Side-chain replacements in an antibody Fv against IscX

The target is the Fe-S assembly protein IscX, with the sequence: MNLKWQDAEDIAIRLAEEHPDTDPLTVRFTDLHAWVVALPEFTDDPKKSNEKILEAIQMAWHEEYQDSRS

The starting antibody Fv, numbered sequentially along its heavy (H:) and light (L:) chains, is: VH: EVQLVESGGGLVQPGRSLRLSCTASGFTGTHQFTSWVRQAPGKGLEWVAEIEQTLLFQHTEYAESVKGRFTISRDDSKSIVYLQMNSLRTEDTALYYCTRDHEEPVGDDPDDDEFGIVWGKGTTVTVSS VL: DIQMTQSPSSVSASVGDRVTITCRASQSVDIYLNWYQQKPGKAPKLLIYAADDLASGVPSRFSGSGSGTDFTLTISSLQPEDFASYFCQQESSLPLTFGGGTKVEME

In silico complex, binder last:
Amino acid sequence: MNLKWQDAEDIAIRLAEEHPDTDPLTVRFTDLHAWVVALPEFTDDPKKSNEKILEAIQMAWHEEYQDSRS
Amino acid sequence: EVQLVESGGGLVQPGRSLRLSCTASGFTGTHQFTSWVRQAPGKGLEWVAEIEQTLLFQHTEYAESVKGRFTISRDDSKSIVYLQMNSLRTEDTALYYCTRDHEEPVGDDPDDDEFGIVWGKGTTVTVSS
Amino acid sequence: DIQMTQSPSSVSASVGDRVTITCRASQSVDIYLNWYQQKPGKAPKLLIYAADDLASGVPSRFSGSGSGTDFTLTISSLQPEDFASYFCQQESSLPLTFGGGTKVEME
Repeated sequence: MNLKWQDAEDIAIRLAEEHPDTDPLTVRFTDLHAWVVALPEFTDDPKKSNEKILEAIQMAWHEEYQDSRS
Repeated sequence: EVQLVESGGGLVQPGRSLRLSCTASGFTGTHQFTSWVRQAPGKGLEWVAEIEQTLLFQHTEYAESVKGRFTISRDDSKSIVYLQMNSLRTEDTALYYCTRDHEEPVGDDPDDDEFGIVWGKGTTVTVSS
Repeated sequence: DIQMTQSPSSVSASVGDRVTITCRASQSVDIYLNWYQQKPGKAPKLLIYAADDLASGVPSRFSGSGSGTDFTLTISSLQPEDFASYFCQQESSLPLTFGGGTKVEME
């Protein structure tokens, strides 16, 4: 299983599993980057992120977070 | 093309307040990450506060030395970031810089965009009796 | 807090010289380390981010290396405009912290 930066929805699922009580909107982008890169399934180049990629991951993770809290 | 200009510094007595402004021009994009960094006379650089803004949310953090006294905020126009400094102390005397992350376009491929951090020239705050 | 120890504090060098500046963190900062250049009366300018990536518009004579606790900025062939002060900065954890700086001076 190989997650790349463009796999925002799949990354978000894994972040929600690893950090179930973390509100994604409270996470600094530097911490978000580090947590994505730390996922065992993540195999992309850590330096190929950008603001739009990280925003997409945060938004997808926020949706997962909201779904789990209902 | 991108620029930051700080303003609002001055000489004030301990216990008083100042409001610094960081005016940005030339930036694009919806994610905005702005920080204040200060340098006291003869000292190194010290991070003070940051504000990170996305479409959905705003996140702020503060150095322990200023927590409870300083507040970072932004104007609804998204062009100005403020640092409200209350209960000023002599150790707050410094040159205050604002900084902001910037992704610079290179060619037509957004995957080729380059990262930068823009700093202003700073505004001086002197807290003295 | 993560302490950033930078050395040397100054370097006397000539145009064409190779200049190496080091930065050591008191605990691991992974790759989350930046290098800045600052000239007197001017704003700091980002040179290197993520330990070894060149920032926008930075000449290729600048390079960064390292991860964890030990980092190096290298200027492969010093140019007249490179006489300035240089700082490292970690952004792995709050509070964000800076090295004490290295002044590169004309010999």

All structures and outcomes here are computed predictions, not laboratory measurements.

The first design changes H:glutamate 50 to histidine in CDR-H2, where the glutamate forms a salt bridge with target Arg28. This variant is predicted to bind less avidly than its parent, the best design so far, and is set aside. It cannot be placed reliably on the target, so any explanation is tentative, but a largely neutral ring may suit the arginine less well than an acid does.

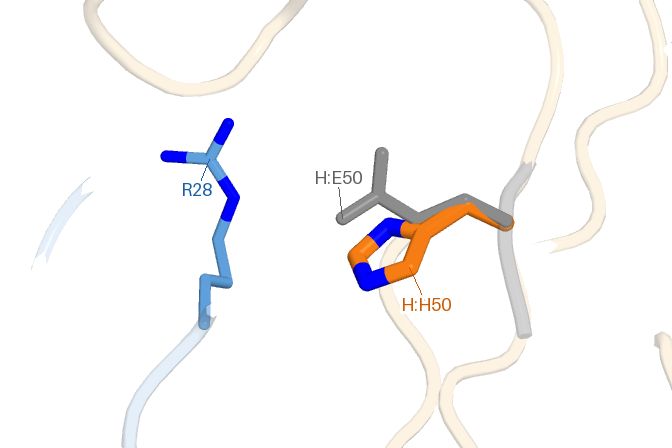
H:glutamate 50 to histidine, overlaid on the parent's pose, with the old side chain gray, the new one orange and target Arg28 blue. Throughout, dashed lines are the polar contacts of just the one model drawn; the description keeps to bonds found in a majority of the models.

The next replacement is L:glutamate 91 to isoleucine in CDR-L3, where the glutamate only grazes target Arg28 and Thr30. The predicted outcome is an improvement, and this design becomes the parent. The backbones of L:Ile91 and L:Ser92 now hydrogen-bond to Arg28, and H:His31 bonds to target Glu51. Removing a poorly paired charge may help the loop settle against the arginine.

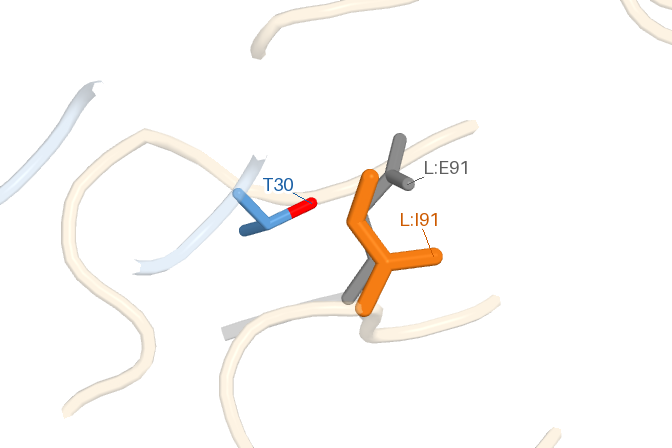
L:glutamate 91 to isoleucine, shown with target Thr30.

In CDR-H2, H:threonine 54 to serine alters a residue that rests against target Phe29. The prediction is a large loss of affinity, and threonine stays. No dependable pose emerges to explain it. Serine keeps the hydroxyl but lacks the methyl group, which may be needed to fit the aromatic ring or shape the loop.

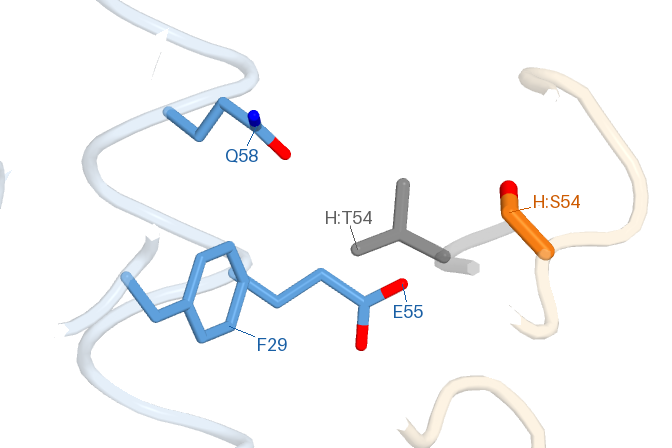
H:threonine 54 to serine, overlaid on the parent's pose, with target Phe29, Glu55 and Gln58.

Changing L:leucine 94 to aspartate puts an acid where the leucine lies against target Arg28. In the model this binder roughly matches the parent, which is retained. The aspartate forms a salt bridge with Arg28, but L:Ile91 loses its backbone bond to that residue and the packing of CDR-H2 shifts. The gains and losses plausibly cancel.

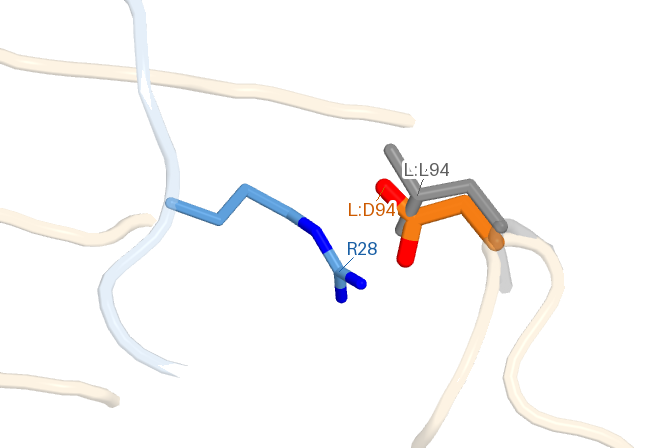
L:leucine 94 to aspartate, shown with target Arg28.

Also in CDR-L3, L:serine 92 to arginine replaces a residue that bonds to target Arg28 through its backbone. Predicted affinity rises, and this design becomes the parent. The backbone bond persists, the new side chain forms a salt bridge with target Asp31, and the bridge from H:Glu50 to Arg28 is regained. Pairing with Asp31 probably outweighs the cost of bringing another positive charge near Arg28.

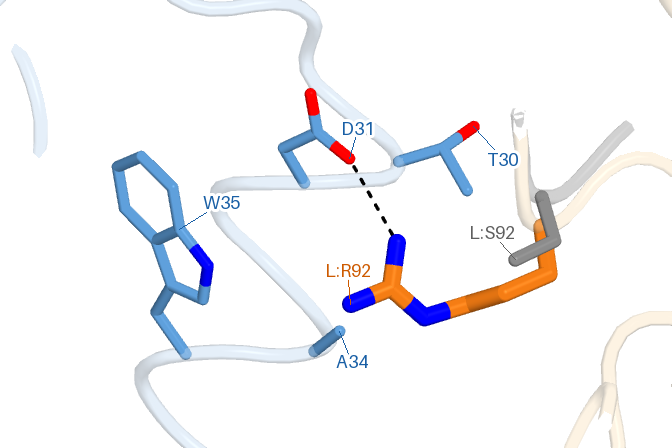
L:serine 92 to arginine, shown with target Thr30, Asp31, Ala34 and Trp35.

H:glutamate 52 to tryptophan changes a CDR-H2 residue that lies against target Phe29 and hydrogen-bonds to its backbone. The computed consequence for binding is a loss, so glutamate is kept. The tryptophan contacts target Val27 and Arg28 instead, while H:His31 and H:Phe57 also lose touch with Phe29. The bulky ring seems to disturb the fit around that residue.

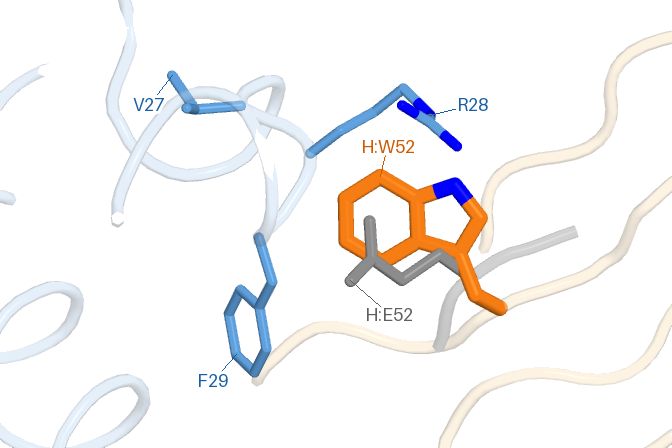
H:glutamate 52 to tryptophan, shown with target Val27, Arg28 and Phe29.

L:leucine 96 to phenylalanine enlarges a CDR-L3 residue that only brushes target Arg28. This design is expected to bind far less avidly than the parent and is dropped. The ring does meet Arg28, but L:Ile91 and L:Arg92 lose their backbone bonds to it, and L:Tyr32 parts from target Thr30. The added bulk probably pries the light chain from its seat.

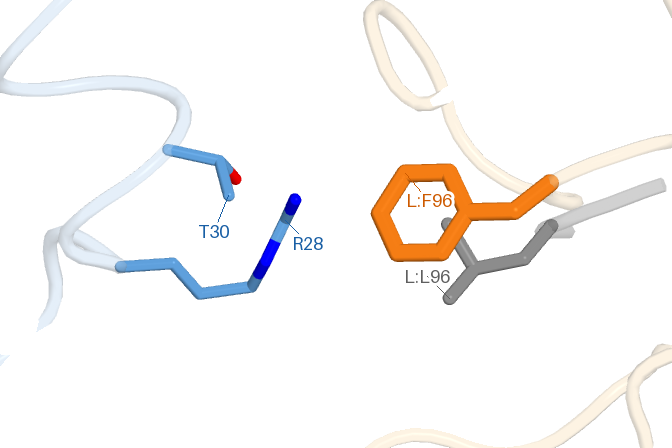
L:leucine 96 to phenylalanine, shown with target Arg28 and Thr30.

The next replacement is H:phenylalanine 57 to histidine in CDR-H2, where the phenyl ring touches target Leu25, Phe29 and Gln58. The predicted outcome is essentially no change, and the parent stands. Histidine stays against Leu25 and hydrogen-bonds to its backbone, which may compensate for the packing given up.

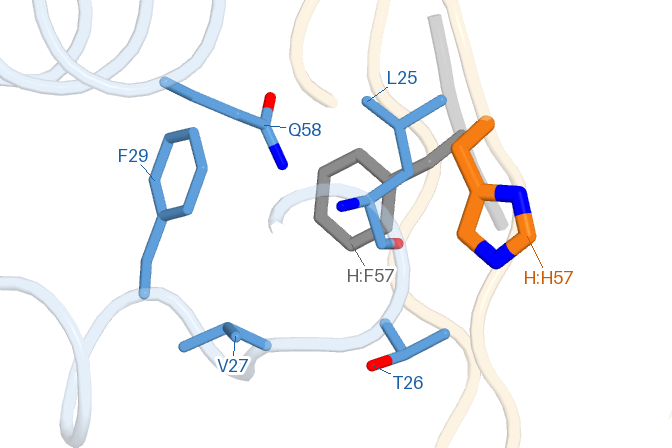
H:phenylalanine 57 to histidine, shown with target Leu25, Phe29 and Gln58.

L:arginine 92 to glutamine neutralizes the residue that pairs with target Asp31 and bonds through its backbone to target Arg28. The prediction points to a large loss of affinity, and arginine stays. Glutamine preserves the backbone bond, but the Asp31 salt bridge disappears, as does that between H:Glu50 and Arg28. A long polar side chain is apparently no substitute for the charge.

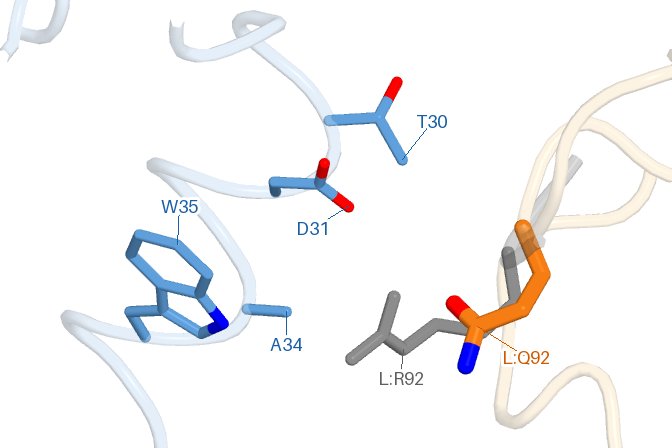
L:arginine 92 to glutamine, shown with target Thr30, Asp31, Ala34 and Trp35.

H:glutamate 52 to tyrosine returns to the residue that contacts target Phe29 and bonds to its backbone. With tyrosine in place, the modelled binder falls far short of the parent and is discarded. The ring leans on target Arg28, the bond to Phe29 is gone, and L:Ile91 loses its bond to Arg28. As with tryptophan, an aromatic group seems unable to take over the carboxylate's role.

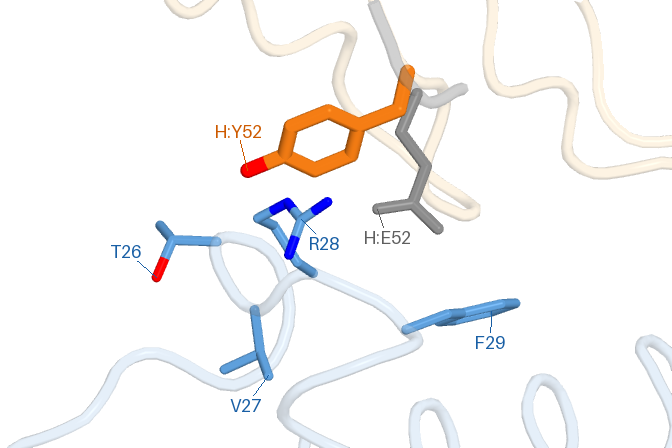
H:glutamate 52 to tyrosine, shown with target Thr26, Val27, Arg28 and Phe29.

H:phenylalanine 57 to leucine exchanges the ring that touches target Leu25, Phe29 and Gln58 for a smaller aliphatic group. Predicted affinity stays about where it was, and the parent is unchanged. Leucine keeps only the Leu25 contact. Together with the histidine design, this suggests that the ring's wider packing brings little net benefit.

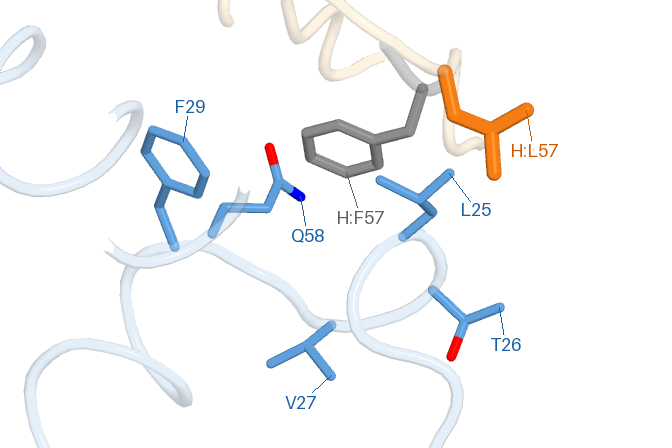
H:phenylalanine 57 to leucine, shown with target Leu25, Phe29 and Gln58.

In CDR-L1, L:tyrosine 32 to glutamine replaces a ring that lies along a target helix at Thr30, His33 and Ala34, hydrogen-bonding to His33 and the Ala34 backbone. The computed effect on binding is a large loss, and tyrosine is retained. The variant's pose is too uncertain to interpret, but flexible glutamine presumably cannot reproduce a flat surface with a firmly positioned hydroxyl.

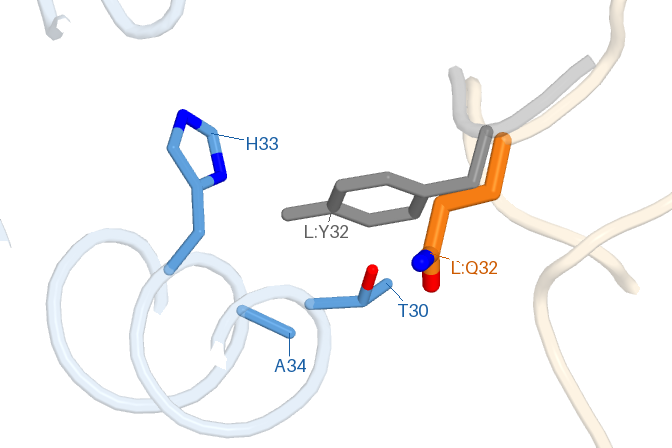
L:tyrosine 32 to glutamine, overlaid on the parent's pose, with target Thr30, His33 and Ala34.

L:arginine 92 to asparagine puts a short amide in place of the salt-bridge partner of target Asp31. This design is predicted to bind far less avidly than the parent and is set aside. As with glutamine here, the backbone bond to target Arg28 survives while the Asp31 bridge and the H:Glu50 bridge to Arg28 vanish. The positive charge again looks like the missing ingredient.

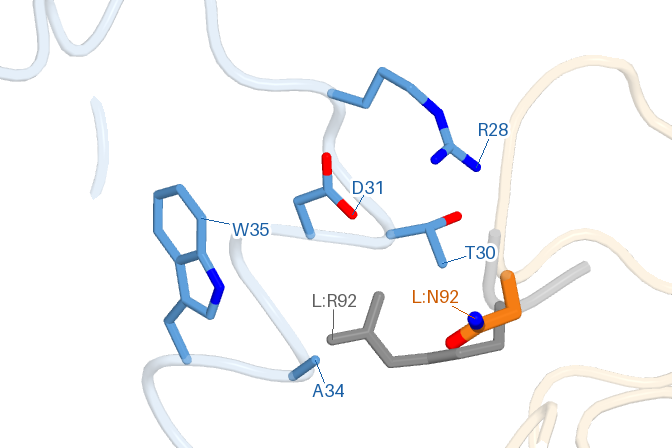
L:arginine 92 to asparagine, shown with target Arg28, Thr30, Asp31, Ala34 and Trp35.

In CDR-H3, H:aspartate 111 to asparagine removes a charge from a residue in marginal contact with target Asn50. The predicted outcome is no appreciable change, so aspartate remains. The contact is still marginal, although H:His31 gains a hydrogen bond to target Glu51. This peripheral charge seems to matter little.

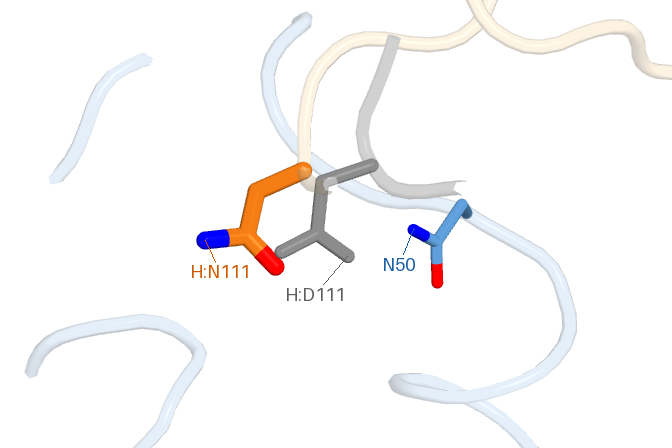
H:aspartate 111 to asparagine, shown with target Asn50.

H:glutamate 50 to aspartate shortens the acid that pairs with target Arg28. The prediction indicates little effect on affinity, and the parent is kept. Aspartate makes no persistent target contact, and L:Ile91 and L:Arg92 lose their backbone bonds to Arg28, though L:Arg92 also no longer crowds that like charge. The contacts do not readily explain this tolerance. Given the histidine result, a nearby negative charge may suffice without a direct bridge.

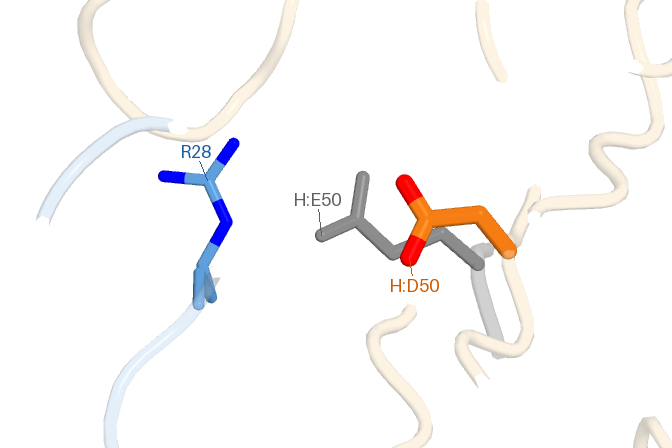
H:glutamate 50 to aspartate, shown with target Arg28.

H:phenylalanine 57 to serine puts a small polar residue where the ring meets target Leu25, Phe29 and Gln58. With serine in place, the binder is predicted to outbind the parent and succeeds it. Serine still touches Leu25 and hydrogen-bonds to Gln58. In addition, H:Thr54 settles against Gln58, the H:Leu55 backbone bonds to target Glu55, and H:His31 bonds to target Glu51. Serine may be small enough, unlike histidine or leucine, to let the loop draw closer to this helix.

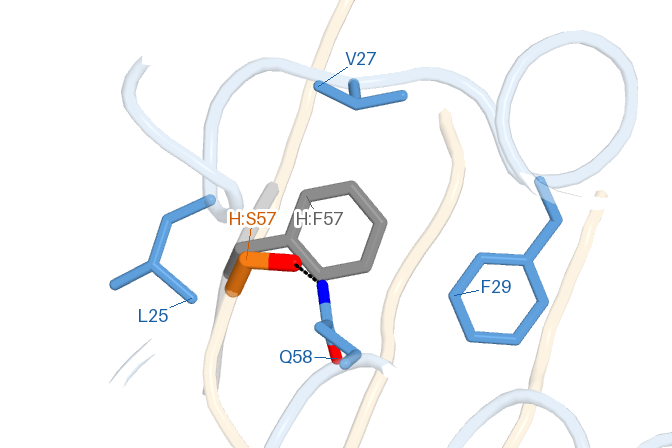
H:phenylalanine 57 to serine, shown with target Leu25, Val27, Phe29 and Gln58.

H:glutamate 103 to lysine reverses a charge in CDR-H3. The glutamate lies against target Asn50 and Glu51 and hydrogen-bonds to the Glu51 backbone, close to that residue's own negative charge. Predicted affinity falls steeply, and glutamate stays. Lysine forms no salt bridge and only skims target Ser49 and Asn50, while the contacts just gained by H:His31, H:Thr54 and H:Leu55 are lost. The glutamate's fit and backbone bond probably count for more than the repulsion.

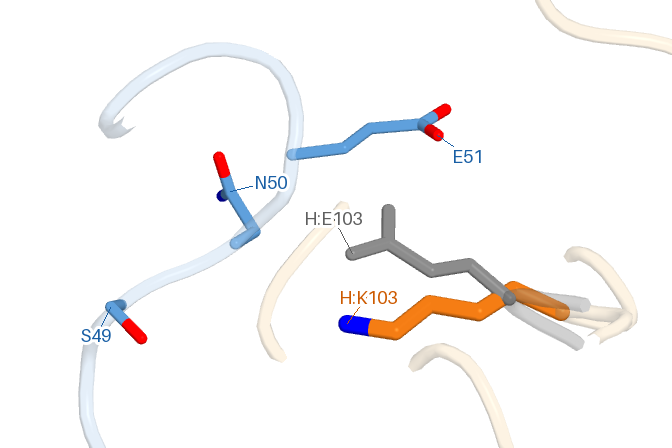
H:glutamate 103 to lysine, shown with target Ser49, Asn50 and Glu51.

The best design overall combines L:glutamate 91 to isoleucine, L:serine 92 to arginine and H:phenylalanine 57 to serine. It is predicted to bind far better than the starting Fv, and its interface is modelled with confidence.

Its sequence is: VH: EVQLVESGGGLVQPGRSLRLSCTASGFTGTHQFTSWVRQAPGKGLEWVAEIEQTLLSQHTEYAESVKGRFTISRDDSKSIVYLQMNSLRTEDTALYYCTRDHEEPVGDDPDDDEFGIVWGKGTTVTVSS VL: DIQMTQSPSSVSASVGDRVTITCRASQSVDIYLNWYQQKPGKAPKLLIYAADDLASGVPSRFSGSGSGTDFTLTISSLQPEDFASYFCQQIRSLPLTFGGGTKVEME

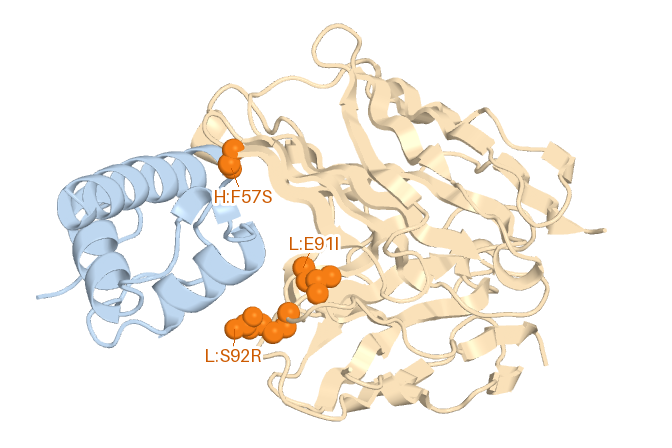
The whole final complex, with the target pale blue, the binder pale orange and the side chains that differ from the start as orange spheres.

On the light chain, the predictions favor tyrosine at L:32 against the target helix bearing His33 and Ala34, and arginine at L:92 to reach target Asp31. Around target Arg28 they prefer isoleucine to glutamate at L:91, and an acid of either length at H:50. L:Asp52 and L:Asp53 pair with target Lys47, although no replacement tests their value.

On the heavy chain, they favor glutamate at H:52 and threonine at H:54 beside target Phe29, a small hydrogen-bonding serine at H:57 facing target Gln58, and glutamate at H:103 on the backbone of target Glu51.

The predictions tolerate aspartate at L:94 and asparagine at H:111, but argue against aromatic rings at H:50, H:52 and L:96, neutral amides at L:32 and L:92, serine at H:54 and lysine at H:103. A new contact or a seemingly complementary charge is best judged by what it does to the hydrogen bonds around it.